Q: The target is a dinitrogenase iron-molybdenum cofactor biosynthesis domain-containing protein from Eubacteriales.

Target sequence: MKFRIAMASSNGAEVDLHFGHANEFQIYEIDGEAHHFVESRYTRPCCQHQSHSASRFDKVIELLSDCEAIFVSQIGGGAADYLISKGIRVFEAPYRIDEVLQITLEQGLLDTRERP

Starting minibinder sequence: QLKFISEEEAMKRFEEFVKKAIEEGKLEEELKIIEEEEDGSEESEKALQEIKREFKKKMKEEKGIIVMFEHPPKEYRREMFRKIKEALKKKRQ

Predicted complex (target, then binder):
Amino acid sequence: MKFRIAMASSNGAEVDLHFGHANEFQIYEIDGEAHHFVESRYTRPCCQHQSHSASRFDKVIELLSDCEAIFVSQIGGGAADYLISKGIRVFEAPYRIDEVLQITLEQGLLDTRERP
Amino acid sequence: QLKFISEEEAMKRFEEFVKKAIEEGKLEEELKIIEEEEDGSEESEKALQEIKREFKKKMKEEKGIIVMFEHPPKEYRREMFRKIKEALKKKRQ
């Protein structure tokens, strides 16, 4: 089963960006136990400009519409609730991308879309 | 070597972390905000984020434990607020 995930990262090595300030996401494709880097995606941070509504998250959601899950260093409860309401799984994982990928795949954290 | 723990085990460790922070006089500003403000307010959410950040940092630095919380529906955040408030009540008793 193939699916994609997004890592909020400014340097391609660590999940170092807060969701509200994230301007860069590293996209990985997961295929069973295998994974590979797909591409970097760029956007203006959702909280950098004048938006004051939940619609400020819509551009990021559209940018990542093919992703099942997002990994960020931190995310506020309101933003997390909004993403979850749109069917996106949200993880706070302020660690190295290779550590996050290893654990996510080894522990099967994304093997099902149903909650246990 | 890095170790991953379940969300249930992570919540137990979070409770212990909060109790210890209270005993040691750490995170006083964040804990006071959570005690005084409504759960889910902008102030209380920001305070919770800071407490969670310190918890994850300590677990990795001191125990080599990776704590990745998936954000469930609102119930998970309510449980964290409840645990913090319970720990604060016990300190006052």

A: All structures and binding effects here are computed rather than measured.

Q: Is the candidate with binder substitutions Q49Y and R77K predicted to be the better binder?

A: No, predicted comparable. In helix 3, Gln49 hydrogen-bonds to the target's Gln74 and Ile75, whereas tyrosine just rests against Gln74, so those bonds seem dispensable. In helix 4, Lys77 only grazes the target's Gly77, as arginine does. The starting design remains the parent sequence, the one each candidate is built from and compared with.

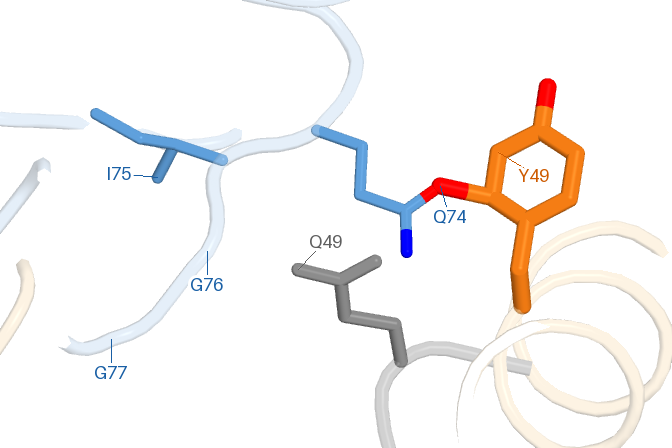
Q49Y near the target's Gln74 and Ile75, with the old side chain gray, the new one orange and target residues blue. Each close-up shows one of several predicted models, with close polar atoms joined by dashes; a bond that most other predictions lack is treated as absent in the text.

Q: After F69L and H71D, does the binder bind the target more or less avidly?

A: Much less avidly, the prediction says, with no reliable binding pose. In the parent sequence, these loop residues form backbone hydrogen bonds with the target's strand at Glu92 and Val90. His71 also hydrogen-bonds to Glu92, which an aspartate might repel, though either substitution could be responsible.

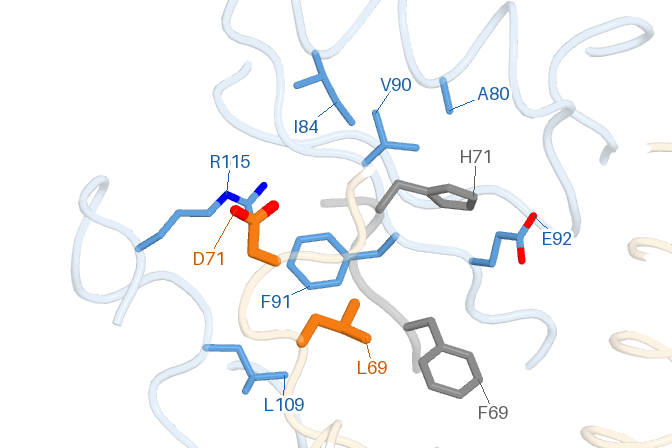
F69L and H71D overlaid on the earlier pose, near the target's Val90, Phe91 and Glu92.

Q: Is the effect of Q49N on affinity positive, negative, or null?

A: Predicted null. The shorter amide keeps a backbone hydrogen bond with the target's Gln74 and lies against it, but loses the bond to Ile75. The parent sequence stays.

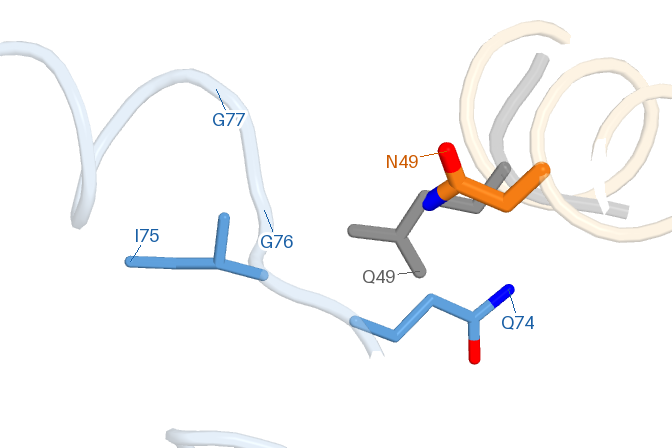
Q49N beside the target's Gln74 and Ile75.

Q: Is the M68R, E70D, H71K variant predicted to bind better?

A: No, predicted far worse, and it cannot be placed with confidence. The binder's Met68 lies against the target's Ala93, Val100 and Ile103, a nonpolar patch probably unsuited to arginine. Shortening Glu70 may also strain its salt bridges to the target's Arg89 and Arg115, while lysine removes the His71 ring. These effects cannot be separated.

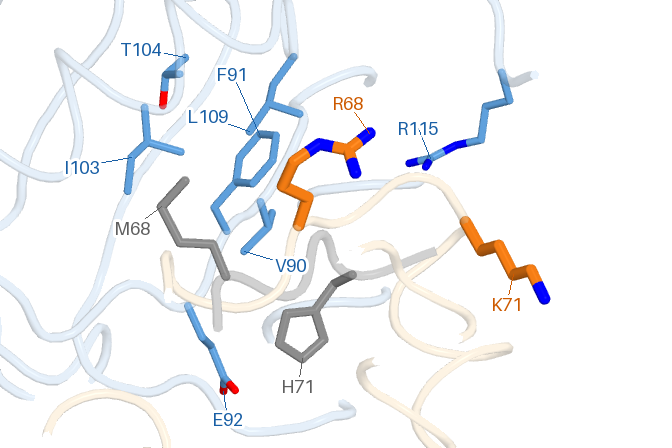
M68R and H71K overlaid on the earlier pose, near the target's Val90, Glu92 and Ile103.

Q: Does K56R make binding more or less avid?

A: More avid, according to the prediction. Like lysine, this helix 3 arginine forms a salt bridge with the target's Glu92 and touches Pro94, but it also reaches Tyr95. Its broad, flat guanidinium group plausibly covers more surface while keeping the charge. This candidate becomes the parent sequence.

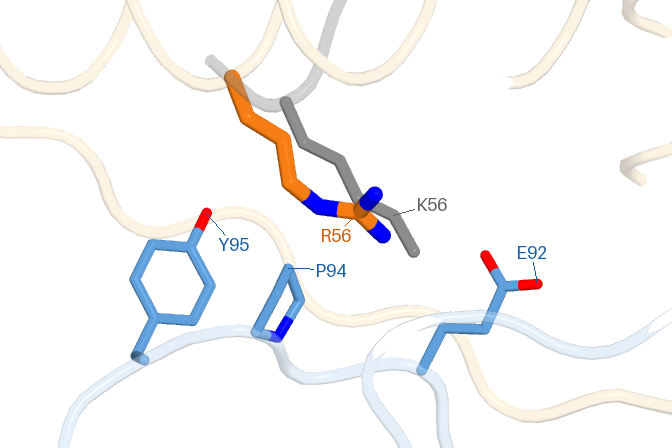
K56R with the target's Glu92, Pro94 and Tyr95.

Q: What is the effect of F4A, R56E and R77P on affinity?

A: Strongly negative in the prediction, leaving no dependable pose. Alanine removes the loop ring that covers the target's Ile103, Gln107 and Leu109. Glutamate puts a like charge near the target's Glu92, and proline may disturb the binder's helix 4. Any of these could contribute.

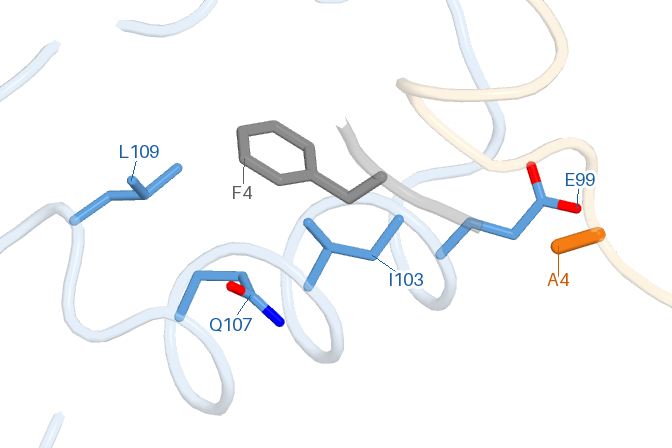
F4A overlaid on the earlier pose, near the target's Ile103, Gln107 and Leu109.

Q: Is the R56H, F69A, Y76D candidate predicted to be the better binder?

A: No, predicted worse. His56 retains the target's Pro94 but loses Tyr95 and the Glu92 salt bridge. Ala69 merely brushes the target's strand, without the backbone bond of Phe69. Binder position 76, in helix 4, makes no lasting contact either way.

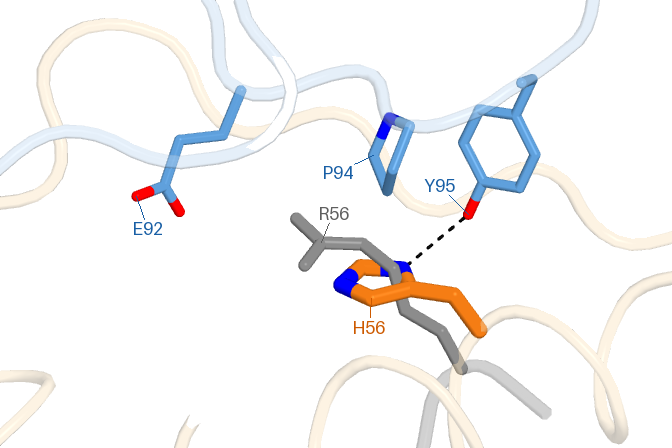
R56H near the target's Glu92, Pro94 and Tyr95.

Q: After R56I, I66L and P72E, is binding more or less avid?

A: Less avid, as modelled. Ile56 touches the target's Tyr95 but gives up Pro94 and the salt bridge. In the binder's loop, Leu66 keeps isoleucine's contacts with the target's Tyr95 and Ile103, while Glu72 hardly meets the target's Ile84, against which proline rests. Changes at 56 and 72 are plausible causes.

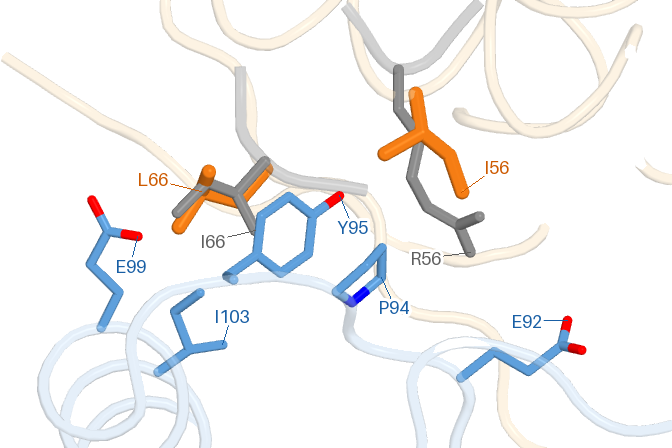
R56I and I66L near the target's Glu92, Tyr95 and Ile103.

Q: Is the effect of F4V, I66V and E70L positive, negative, or null?

A: Predicted negative. Both valines keep the same partners, though with less bulk. Leu70 still lies against the target's Phe91 and touches Arg89, but cannot form glutamate's salt bridge with it. The missing charge may matter, but it is not tested alone.

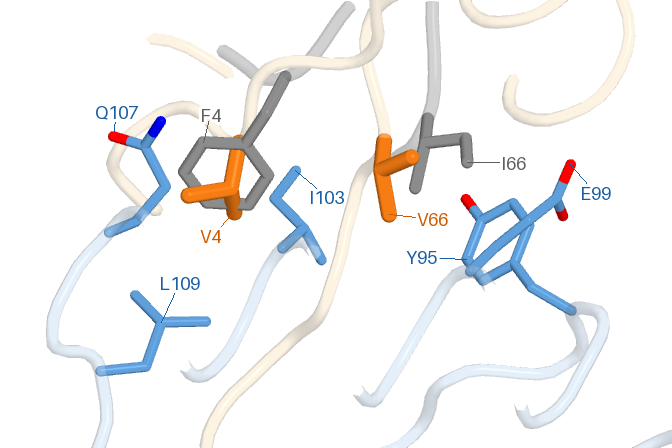
F4V and I66V near the target's Tyr95, Ile103 and Leu109.

Q: Is the L2V, R56N, E70R variant predicted to bind better?

A: No, predicted much worse, with no trustworthy pose. Valine shortens the loop residue touching the target's Glu99. The other substitutions remove both partners for the target's Glu92 and Arg89 at these positions, and Arg70 would face a like charge, a plausible reason for the loss.

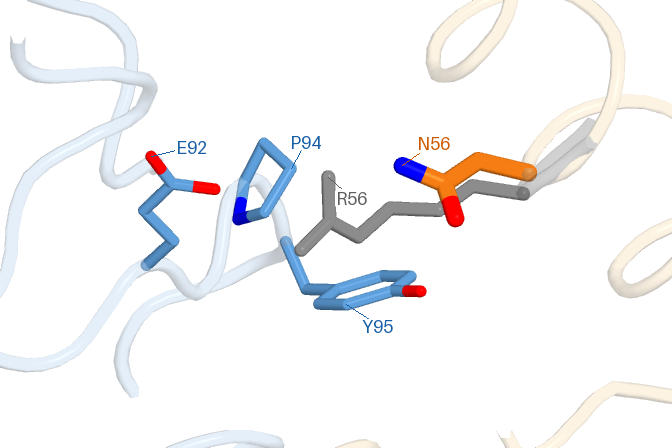
R56N overlaid on the earlier pose, near the target's Glu92, Pro94 and Tyr95.

Q: After P72M, does the binder bind more or less avidly?

A: Less avidly, by prediction. Methionine scarcely reaches the target's Ile84, which proline packs against. Proline's rigid ring may also help shape the binder's loop. The K56R design remains the parent sequence.

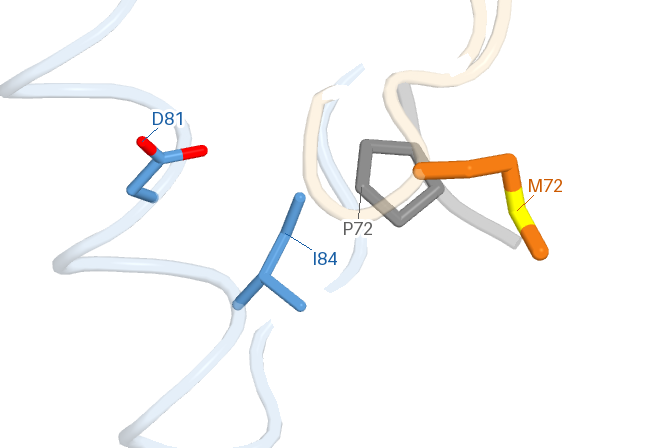
P72M near the target's Asp81 and Ile84.

Q: What effect do F4R, V67I and K74R have on affinity?

A: A large positive one is predicted. Arg4 keeps phenylalanine's contacts with the target's Ile103 and Leu109, presumably through its long aliphatic stem, and adds a backbone hydrogen bond with Gln107. In the loop, Ile67 retains the backbone bond with the target's Tyr95. In helix 4, Arg74 just reaches the target's Gly77, where lysine has no stable contact. The credit cannot be divided, and all three enter the parent sequence.

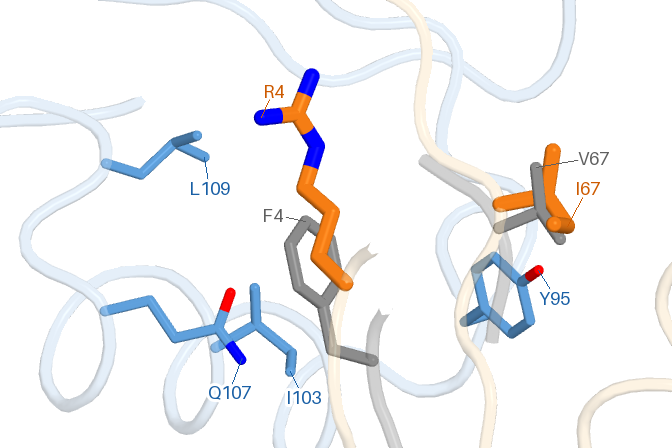
F4R and V67I near the target's Tyr95, Ile103, Gln107 and Leu109.

Q: Is the I66A, M68I, H71S candidate predicted to be the better binder?

A: Yes, predicted better. Ala66 keeps the target's Tyr95 but releases Ile103, while Ile68 trades Val100 for Tyr95 and keeps Phe91, Ala93 and Ile103. Ser71 makes fewer contacts than histidine but preserves the backbone pairing with the target's Val90. The binder's Leu2 gains contacts with the target's Tyr95 and Gln107, although Arg56 loses its salt bridge. These mixed changes do not clearly explain the gain. All three substitutions carry forward.

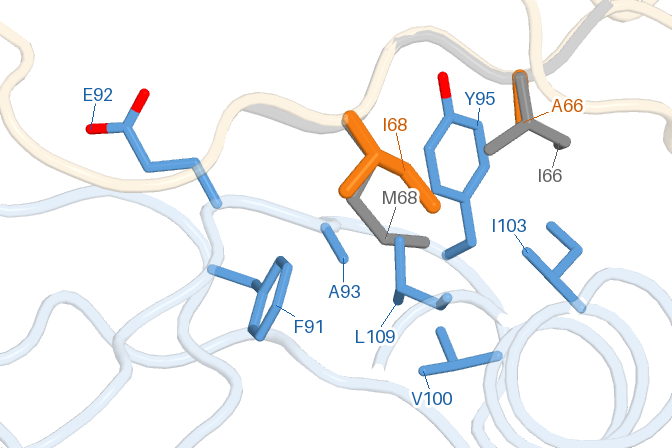
I66A and M68I near the target's Phe91, Ala93, Tyr95 and Ile103.

Q: After F69W and P73L, is binding more or less avid?

A: Far less avid in the model, and the pose shifts. Trp69 keeps the backbone bond with the target's Glu92, but Leu73 touches the target's Ile84, whereas the loop proline meets Ala80. The binder's Leu2 loses its recent gains. The added bulk may displace the binder.

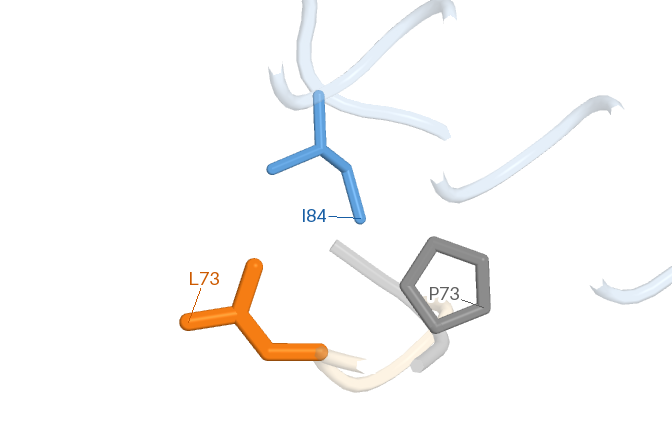
P73L near the target's Ile84, with the old binder overlaid on the new pose.

Q: Is the effect of E70R and Y76F positive, negative, or null?

A: Predicted strongly negative, without a credible pose. The binder's Glu70 now forms salt bridges with the target's Arg89 and Arg113, so arginine would probably be repelled. Phenylalanine also removes the hydroxyl of Tyr76, which in this parent sequence hydrogen-bonds to the target's Glu92.

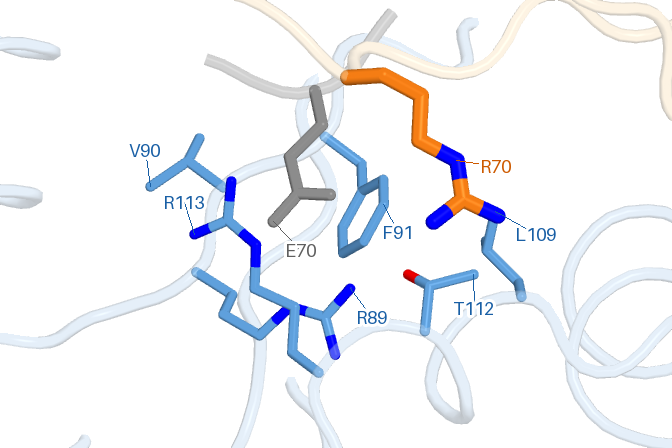
E70R overlaid on the earlier pose, near the target's Arg89, Phe91 and Arg113.

Q: Is the Q49M, R56H, I67M variant predicted to bind better?

A: No, predicted worse. Met49 still contacts the target's Gln74, and Met67 keeps the backbone bond with Tyr95. His56 hydrogen-bonds to the target's Tyr95 instead of packing on it. Farther away, the binder's Leu2 and Arg4 lose their bonds to the target's Gln107, which may matter more than the modest local changes.

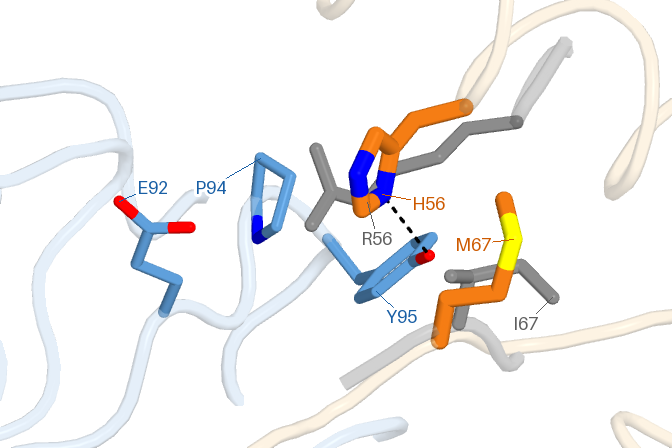
R56H and I67M near the target's Glu92, Pro94 and Tyr95.

Q: After Q49N and P73N, does the binder bind more or less avidly?

A: More avidly, the prediction suggests. Asn49 keeps glutamine's contacts with the target's Gln74. Asn73 retains the target's Ala80, adds Ile84 and hydrogen-bonds to Asp81, as suits a small amide. The binder's Arg4 and Glu7 also gain salt bridges to the target's Glu114 and Arg115, respectively. Q49N alone looks neutral in an earlier parent sequence, which points toward P73N without proving it. Both are kept.

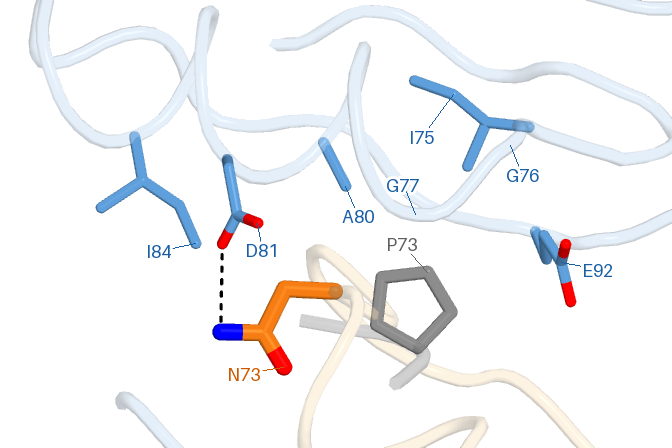
P73N near the target's Ala80, Asp81 and Ile84.

Q: Which design is best overall?

A: That last candidate, predicted to bind far better than the start, with a confidently modelled interface. It carries F4R, Q49N, K56R, I66A, V67I, M68I, H71S, P73N and K74R.

Final sequence: QLKRISEEEAMKRFEEFVKKAIEEGKLEEELKIIEEEEDGSEESEKALNEIKREFRKKMKEEKGIAIIFESPNREYRREMFRKIKEALKKKRQ

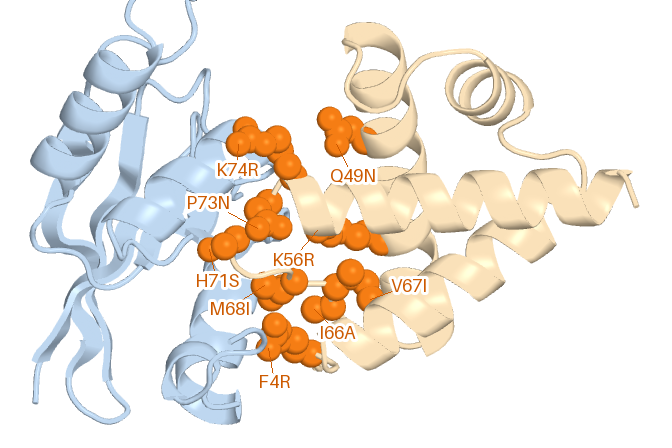
The final complex, with the target pale blue, the binder pale orange and side chains that differ from the start as orange spheres.

Q: What does this target want from a binder?

A: The predictions favor a loop whose backbone at binder positions 67, 69 and 71 hydrogen-bonds with the target's Tyr95, Glu92 and Val90. Along it, they favor a hydrophobic residue at 68 against the target's Phe91, Ala93 and Ile103, glutamate at 70 facing its arginines, and proline at 72. Phenylalanine stays at 69, while small residues are accommodated at 66 and 71.

Around that loop, they favor arginine at binder position 56 by the target's Glu92, Pro94 and Tyr95, and a long side chain such as arginine at 4 over Ile103 and Leu109. The binder's Asn73 and Arg74 offer a hydrogen bond and a positive charge to the target's Asp81. Position 49 appears tolerant.

The predictions discourage methionine at 72 and, on evidence from combined substitutions, reversed charges at 56 or 70, charged residues at 68 or 71, and extra bulk at 69 and 73 together.